# Reading a nanobody's interface with MinC

A tyrosine stands on one strand of the target, with a leucine-bearing surface to one side and charged loops nearby. The target is the probable septum site-determining protein MinC from Acidihalobacter, and the binder is a 121-residue nanobody. Every structure and effect on binding here comes from a prediction model, so treat them as informed guesses that nobody has measured.

Target sequence: MSAPAHDRTGAAPAFELKGSRFTLSVLNLRSTDLNAIGAQLAATVAQAPGFLAQAPVVLEPATGLDTAMLDLTALADLLRTHGLIPVGLRGGDDALRQRAQTSRLALLGEGGMPAQNAPASTTAPAPASTPASAPVAASRAAVRVQDRPVRSGQQVYAAGGDLVVLGAVSAGAEVIADGSIHVYGALRGRALAGARGDESAHIFCQAMEAELLSIAGCYRLFEEADPTLHGHTAHVHLNDDRLLVDAL

Starting nanobody: QVQLVESGGRLVQTGGSLRLSCAASGDTFSRYDMGWFRQAPGKEREFVAAIYALTSFAYYADSVAGRFTISRDNAKNTVALQMNSLKPEDTAIYYCAARPGGRRGGEFAYWGQGTQVTVSS

In silico complex, binder last:
Amino acid sequence: MSAPAHDRTGAAPAFELKGSRFTLSVLNLRSTDLNAIGAQLAATVAQAPGFLAQAPVVLEPATGLDTAMLDLTALADLLRTHGLIPVGLRGGDDALRQRAQTSRLALLGEGGMPAQNAPASTTAPAPASTPASAPVAASRAAVRVQDRPVRSGQQVYAAGGDLVVLGAVSAGAEVIADGSIHVYGALRGRALAGARGDESAHIFCQAMEAELLSIAGCYRLFEEADPTLHGHTAHVHLNDDRLLVDAL
Amino acid sequence: QVQLVESGGRLVQTGGSLRLSCAASGDTFSRYDMGWFRQAPGKEREFVAAIYALTSFAYYADSVAGRFTISRDNAKNTVALQMNSLKPEDTAIYYCAARPGGRRGGEFAYWGQGTQVTVSS
């Protein structure tokens, strides 16, 4: 009898399954009255047209809400009528969760987020003494801490994770990470977060004086100082292929 | 809007070295991220290496890290791939690729016709 079908006979895979994180809006249900929900949705959309268009939402019944008579299909259709996309259910009793599957809603954690302590592989090197007999790769991206200033001509690269710089990044220096970058000091040189394509990466610095900022290959050059940003604490992130720099 | 022409592919022995070159023309080369990809027969095209348009940062697929080096010369509008310690599994057609750097980062959109590298045992 042949082995399980793990031989791929030259065909390219149709897909790759990866885990990722997304920030989703949670709609906390305090009522099962669809007329009341609809009226509130209409008012909310009217006050901020476009901000909620095609927004994914997770439904979460408030603690103690009686959902026995809640028509999830009708609720989902009502949300879609207002431009929201119901993607999942968080919480709820077993009966509601079973009905959620019929309504094409993903089932999320059952209250207090369960898998937080599905340990992201031990983060601390606390048992660093365990030899190489454990082939457990860290399932969580490592954080590299640079505890000295990064000087002109130097490059610091945090492969596979985030970079924390405890000091300044001089003009002519580069700090690079596959994840996010935190500069506890003046950022005068260049910072490249998400360097291998992670668009969810961020850059934080105590004093924004950078020559170049990049997230996932989207660059912004600072040929002249921007007085609204220069020297300020800043948060840098990517939104719709635009690199945004917010003074804090 | 940029045209890419690879050169330097040939037959080499296992453990040997080879340098590929890619000449770019048409548009402003210095504004493009440059990369190398490869495709073995019957396999998907896979990433090999890339180098950013405006920095010295280069990054590599795990399978070639430490053996291959990508470099660019903006004065000559070329990108090169130095391949050392070649293995039979490095046999493939190697493609030079480009994408605009900056605000419209994304997939590599411009491709050369490829150059064949064959590593004999």

Residues are numbered sequentially along each chain, not by an antibody scheme. The mutations fall in the binder's CDR2 loop (positions 52 to 59 here) and CDR3 loop (101 to 109). Each mutant is made from, and compared with, the best design so far.

## Glycine in place of Ser56, asparagine in place of Gly102

The binder's Ser56 hydrogen-bonds to the target's Gln155 and Glu174, while Gly102 grazes target residues Gly217, Cys218 and Tyr219. If you make both mutations, predicted binding drops sharply, and no reliable pose emerges. Losing the serine hydroxyl may matter, as may crowding at 102, but the pair cannot separate them.

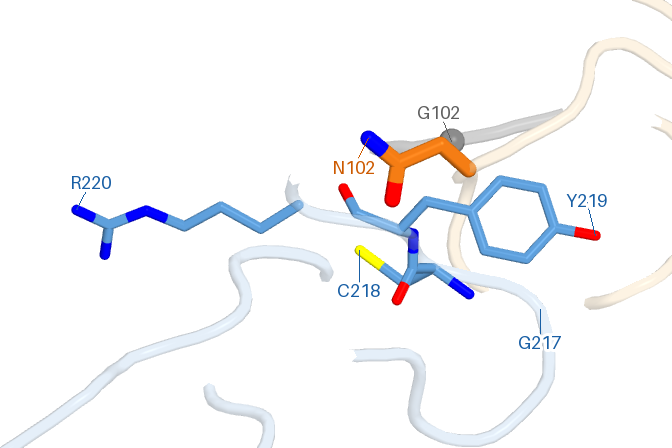
Asparagine (orange) in place of Gly102 (gray), overlaid on the earlier pose near target residues Gly217, Cys218 and Tyr219 (blue). In every panel, a dashed line is a polar contact in that particular model; only those that persist from model to model count as bonds in the text.

## Asparagine in place of Tyr52, leucine in place of Ala53

The binder's Tyr52 rests against the target's Leu192 and Gly217 and hydrogen-bonds to the backbone of its Ala195. Ala53 has no lasting contact. In simulations, this mutant binds far less favorably and finds no convincing placement. Asparagine probably lacks the ring's reach and surface, although the added leucine could also interfere.

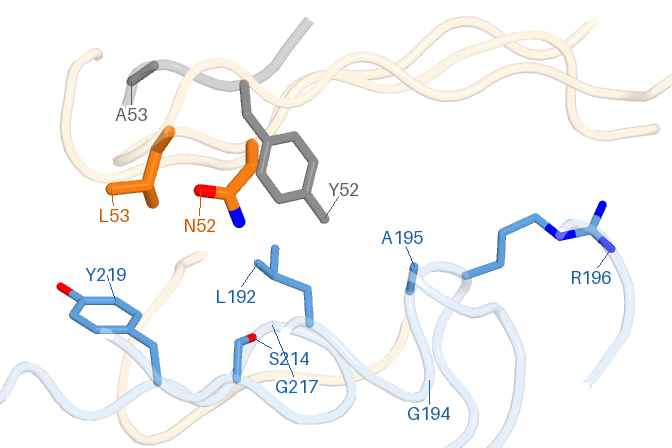
Asparagine in place of Tyr52 and leucine in place of Ala53, near the target's Leu192, Ala195 and Gly217.

## Aspartate in place of Leu54, asparagine in place of Gly101

The binder's Leu54 lies against the target's Leu212, Tyr219 and Leu221, and its backbone hydrogen-bonds to the target's Arg190. Gly101 brushes that same tyrosine. Should both change, recognition is predicted to deteriorate badly. The pose becomes uncertain, plausibly because a carboxylate gives up water without finding a partner among hydrophobic side chains. Asn101 may share the blame.

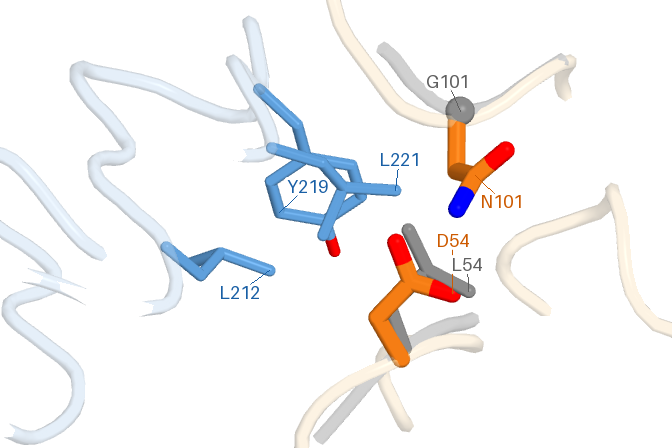
Aspartate in place of Leu54 and asparagine in place of Gly101, overlaid on the earlier pose beside the target's Leu212, Tyr219 and Leu221.

## Isoleucine in place of Leu54

Here the binder's leucine on that hydrophobic patch changes alone. The predicted call is enhanced binding, and this becomes the best design so far.

In a shifted pose, Ile54 still meets the target's Leu212 and Tyr219 but loses Leu221 and the backbone bond to Arg190. The binder's Thr55 also leaves the target's Leu192. These losses do not explain the gain. Isoleucine branches closer to the backbone, which might favor a useful loop shape.

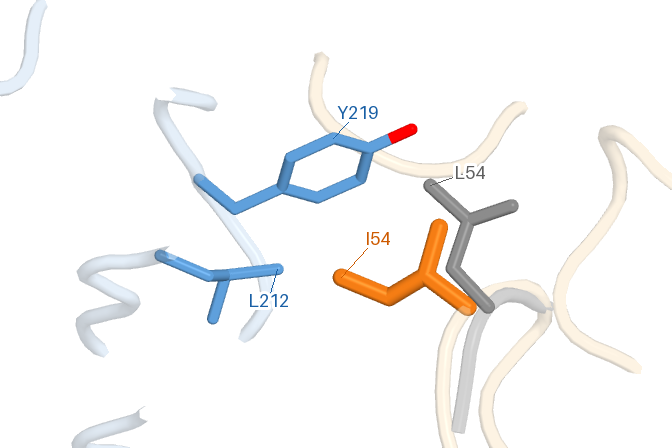
Isoleucine in place of Leu54 beside the target's Leu212 and Tyr219, with the old binder overlaid on the new pose.

## Leucine in place of Gly105, aspartate in place of Ala109

The binder's Gly105 skims the target's Glu199 and Ala216, and Ala109 makes no persistent contact. The computed verdict is a greatly improved binder, so both mutations are carried forward.

The pose adjusts, and Leu105 settles against the target's Arg196, Gly197, Ala216 and Gly217, with a backbone-to-backbone hydrogen bond to Ala216. Thr55 regains the target's Leu192. Leucine plausibly fills space that glycine leaves empty. Asp109 has no steady partner, yet we cannot exclude a contribution from it.

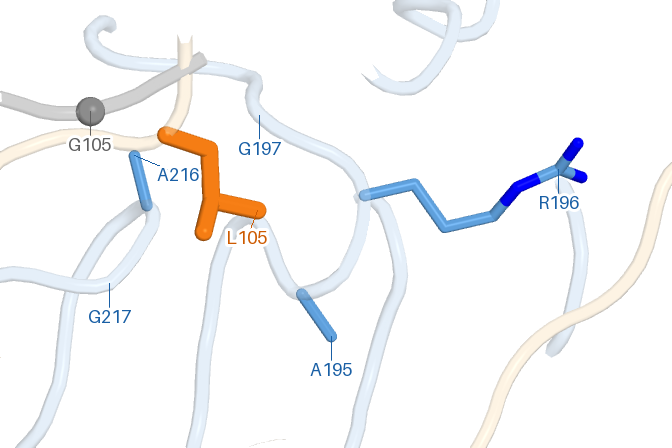
Leucine in place of Gly105 near the target's Arg196, Gly197, Ala216 and Gly217, with the old binder overlaid on the new pose.

## Valine in place of Gly102, tyrosine in place of Glu107

The binder's Gly102 sits lightly by the target's Gly217 to Tyr219, while Glu107 has no regular partner there. The predicted direction of binding is steeply downward.

Val102 gains packing on the target's Tyr219, and Tyr107 finds no stable contact. However, the pose moves, and Leu105 loses the target's Arg196, Gly197 and the backbone bond to Ala216. The new contact seems a poor trade, whichever mutation drives the movement.

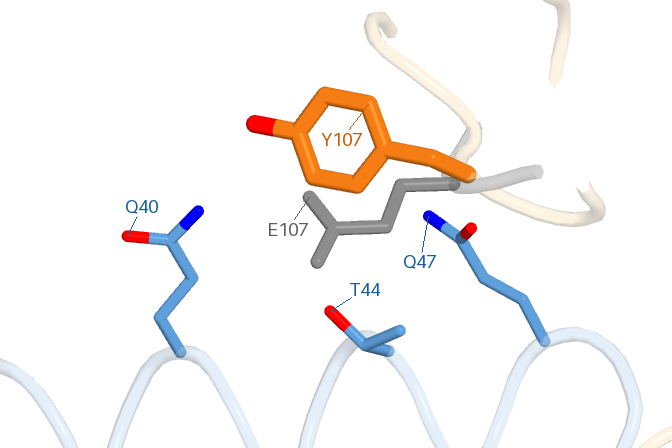
Tyrosine in place of Glu107 with the target's Gln40, Thr44 and Gln47, the old binder overlaid on the new pose.

## Aspartate in place of Gly101, serine in place of Gly106

The binder's Gly101 just reaches the target's Tyr219, and Gly106 holds no contact. If you make these mutations, predicted binding stays about where it is, and neither is kept. In a shifted pose, Asp101 packs against that tyrosine and hydrogen-bonds to it, while Ser106 remains unengaged. The new bond may only repay the cost of taking aspartate out of water.

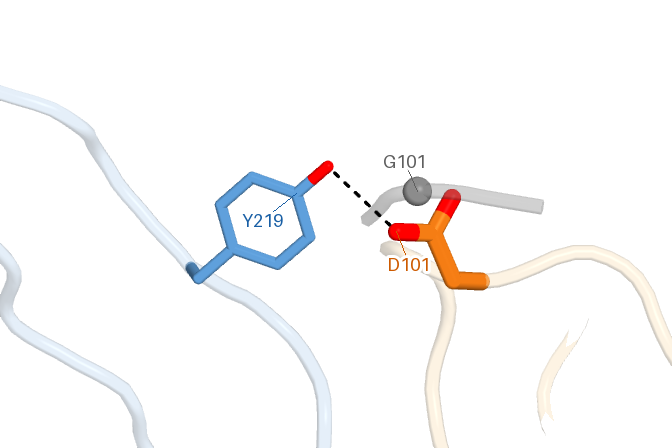
Aspartate in place of Gly101 beside the target's Tyr219.

## Leucine in place of Tyr52, leucine in place of Phe108

The binder's Tyr52 bridges the target's Leu192, Ala195 and Gly217, whereas Phe108 has no consistent contact. The simulated mutant binds much less favorably, with no dependable pose. Leucine keeps hydrophobicity at 52 but lacks the ring and hydroxyl, a likely cost that is confounded with the change at 108.

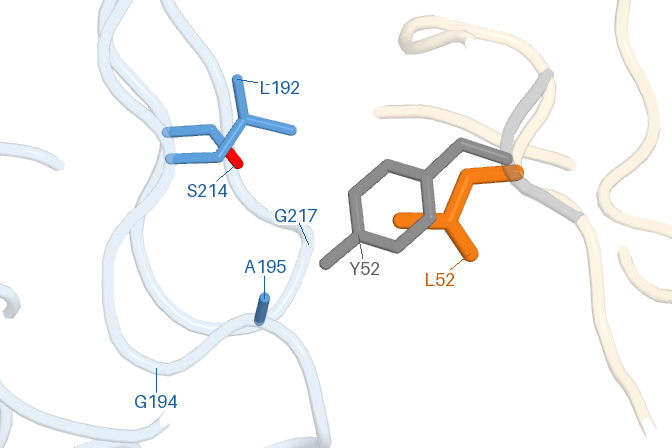
Leucine in place of Tyr52, overlaid on the earlier pose near the target's Leu192, Ala195 and Gly217.

## Aspartate in place of Tyr59, threonine in place of Gly106

The binder's Tyr59 leans on the target's Arg196, and Gly106 is unengaged. Should both be replaced, recognition is expected to suffer severely.

Asp59 stays against the arginine and forms a salt bridge, while Thr106 grazes the target's Ala124. The pose shifts, and Leu105 loses the target's Gly197. An exposed ion pair may be worth less than a broad ring against arginine, or threonine may distort CDR3.

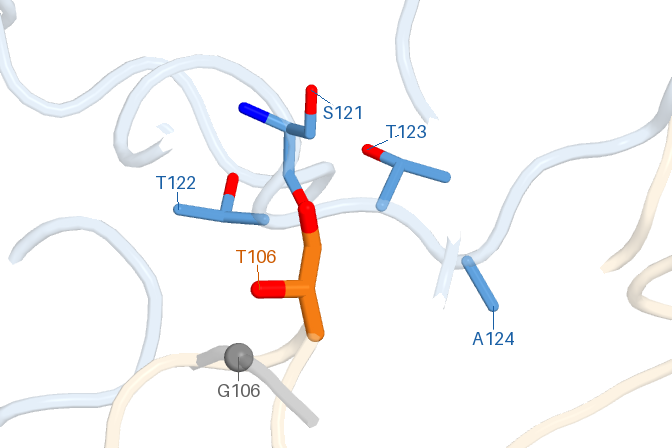
Threonine in place of Gly106 near target residues Ser121 to Ala124, with the old binder overlaid on the new pose.

## Tyrosine in place of Arg104, arginine in place of Gly106

The binder's Arg104 packs against and forms salt bridges with the target's Glu199 and Asp241. Gly106 has no such partner. The predicted call is strongly reduced binding.

Tyr104 makes no lasting contact. In the altered pose, Arg106 pairs with the target's Glu199 but approaches the like charge of its Arg21, and the binder's Asp62 pairs with the target's Arg196. These new bridges apparently cannot replace the original arrangement.

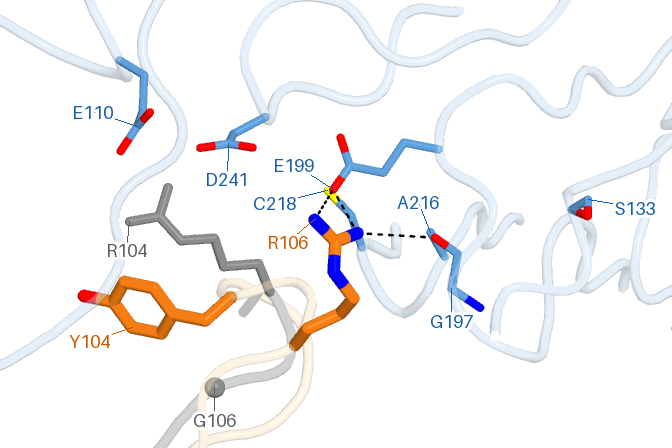
Tyrosine in place of Arg104 and arginine in place of Gly106, near the target's Glu199 and Asp241.

## Valine in place of Asp109

The binder's Asp109 has no steady contact with MinC. The computed verdict on replacing it is an impaired binder. Val109 is equally detached, but the pose changes and Tyr52 loses the target's Gly217. Local contacts offer no explanation, so aspartate may act through loop shape or overall charge.

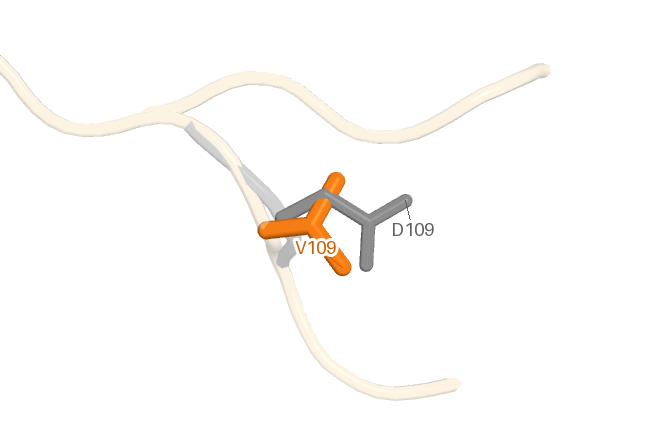
Valine in place of Asp109, with the old binder overlaid on the new pose and no target residue close enough to draw.

## Lysine in place of Thr55, threonine in place of Glu107

The binder's Thr55 touches the target's Leu192, while Glu107 stays off the interface. Predicted binding heads sharply downward, and the model cannot settle on a pose. Lysine may be too long for this spot despite the target's nearby Glu174, though losing Glu107 could matter too.

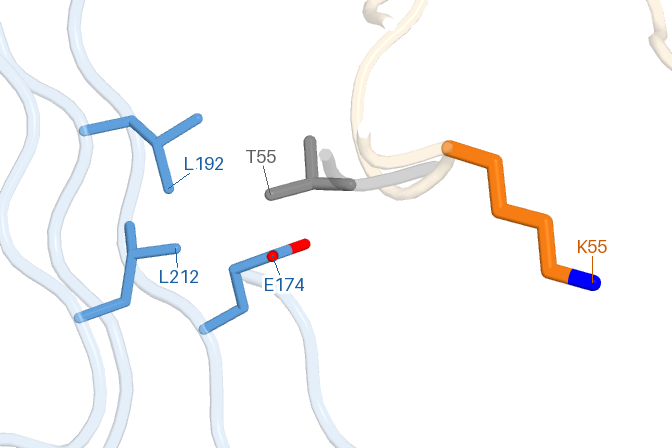
Lysine in place of Thr55, overlaid on the earlier pose near the target's Glu174, Leu192 and Leu212.

## Lysine in place of Tyr52

The binder's tyrosine, with its packing on the target's Leu192 and Gly217 and its bond to Ala195, now changes alone. If you make this mutation, predicted binding plummets and no credible pose remains. Together with the asparagine and leucine mutants, this suggests a site that needs both a flat ring and a polar tip.

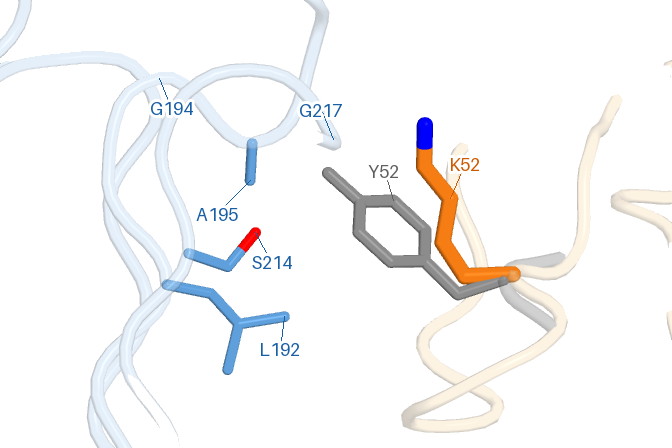
Lysine in place of Tyr52, overlaid on the earlier pose near the target's Leu192, Ala195 and Gly217.

## Glutamate in place of Ile54, leucine in place of Arg104

The binder's Ile54 covers the target's Leu212 and Tyr219, and Arg104 pairs with its Glu199 and Asp241. In simulations, the mutant binds far less favorably and has no trustworthy pose. Either mismatch could suffice: a charge now faces the hydrophobic patch, and a hydrocarbon faces the acids.

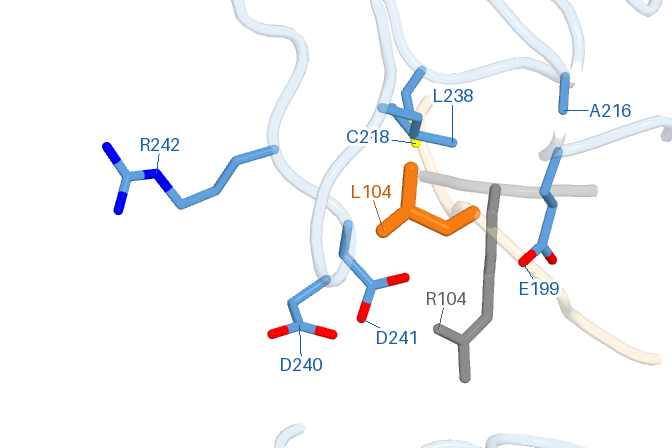
Leucine in place of Arg104, overlaid on the earlier pose near the target's Glu199 and Asp241.

## Serine in place of Thr55, tyrosine in place of Phe108

The binder's Thr55 rests on the target's Leu192, and Phe108 lacks a steady partner. Should both mutations be made, recognition is predicted to improve, and both are carried forward.

Ser55 trades that packing for a hydrogen bond to the target's Glu174. As the pose shifts, Ile54 gains a backbone bond to the target's Arg190 and Ser56 bonds to its Gln155, although Tyr52 leaves its Gly217. Removing threonine's methyl may let CDR2 seat better. Tyr108 has no persistent contact but could help indirectly.

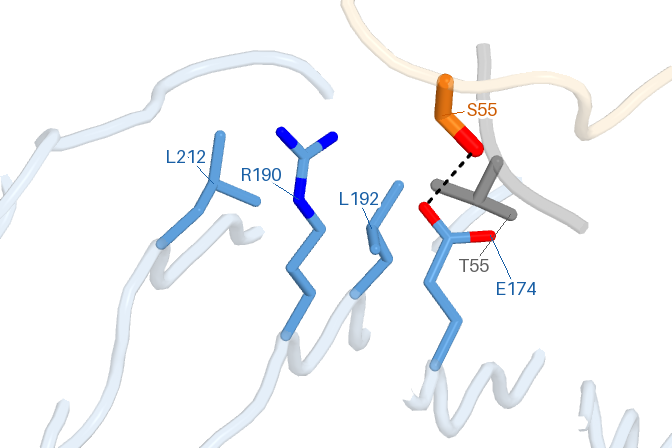
Serine in place of Thr55 near the target's Glu174, Arg190, Leu192 and Leu212.

## Isoleucine in place of Tyr108

The binder's Tyr108 makes no sustained contact with MinC. The predicted call is reduced binding. Ile108 makes none either, though the pose moves. The contacts leave this unexplained, but a ring here may support CDR3 from within the nanobody.

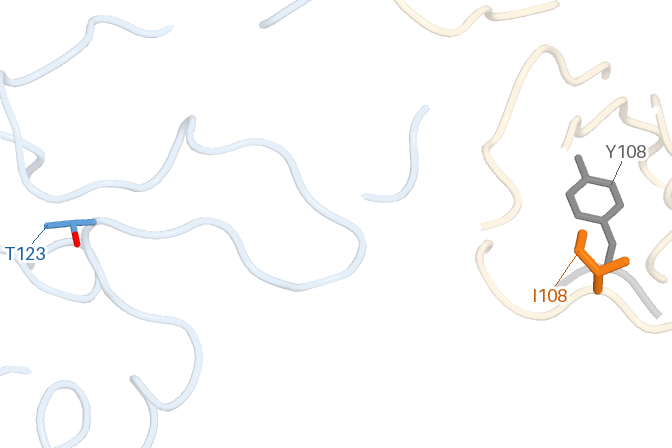
Isoleucine in place of Tyr108, with the target's Thr123.

## Glutamine in place of Arg103, asparagine in place of Tyr108

The binder's Arg103 brushes the target's Ala216, Gly217 and Cys218, while Tyr108 stays clear. The computed verdict is an impaired binder. Gln103 keeps the same light contacts, Asn108 gains none, and the shifted pose returns Tyr52 to the target's Gly217. Loss of the ring at 108 again fits the decline, though the lost charge at 103 may contribute.

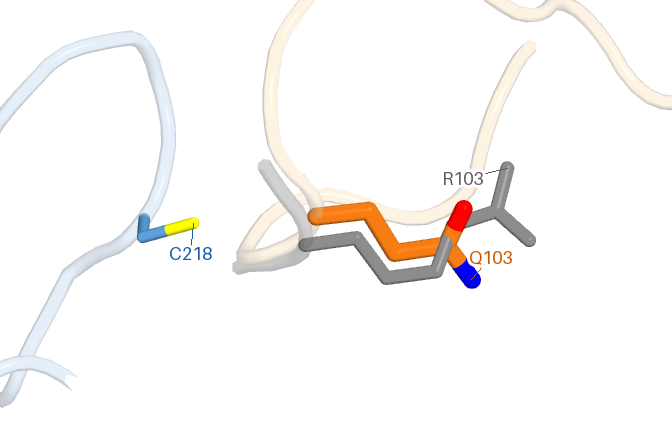
Glutamine in place of Arg103 near the target's Cys218, with the old binder overlaid on the new pose.

## The resulting design

The best design overall carries Ile54, Ser55, Leu105, Tyr108 and Asp109. It is predicted to bind far better than the starting nanobody, with a confidently modelled interface.

Final sequence: QVQLVESGGRLVQTGGSLRLSCAASGDTFSRYDMGWFRQAPGKEREFVAAIYAISSFAYYADSVAGRFTISRDNAKNTVALQMNSLKPEDTAIYYCAARPGGRRLGEYDYWGQGTQVTVSS

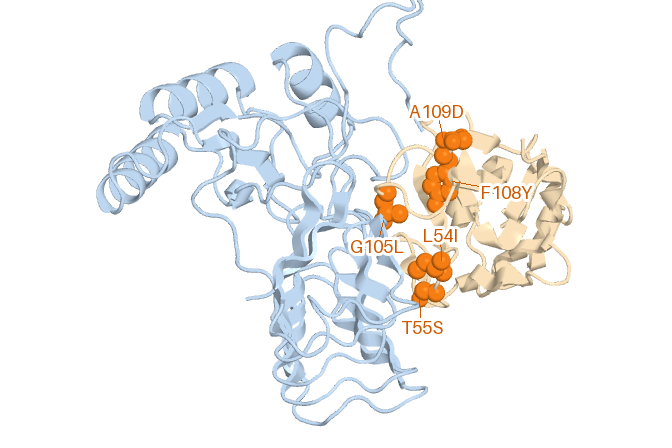
The final complex, with the target pale blue, the binder pale orange and side chains that differ from the start as orange spheres.

## What MinC wants from a binder

In CDR2, the predictions favor tyrosine at 52, against the target's Leu192 and the Ala195 backbone, and a branched hydrophobic residue at 54, over its Leu212 and Tyr219. Small hydroxyl side chains at 55 and 56 reach the target's Glu174 and Gln155. Aromatic rings complete this face: Tyr59 on the target's Arg196, and the untested Phe57 on its Tyr157, Ile176 and Ala195.

In CDR3, they favor arginine at 104 for the target's Glu199 and Asp241, despite its nearby Lys18, and leucine at 105 against its Arg196, Gly197, Ala216 and Gly217. A ring at 108 and aspartate at 109 seem useful without steady target contacts.

The predictions disfavor replacing Tyr52 and, on the less certain evidence of paired mutations, acids at 54, lysine at 55, loss of Arg104 and bulk at 102 or 106. They also give little reward for a new contact that comes at the expense of these anchors.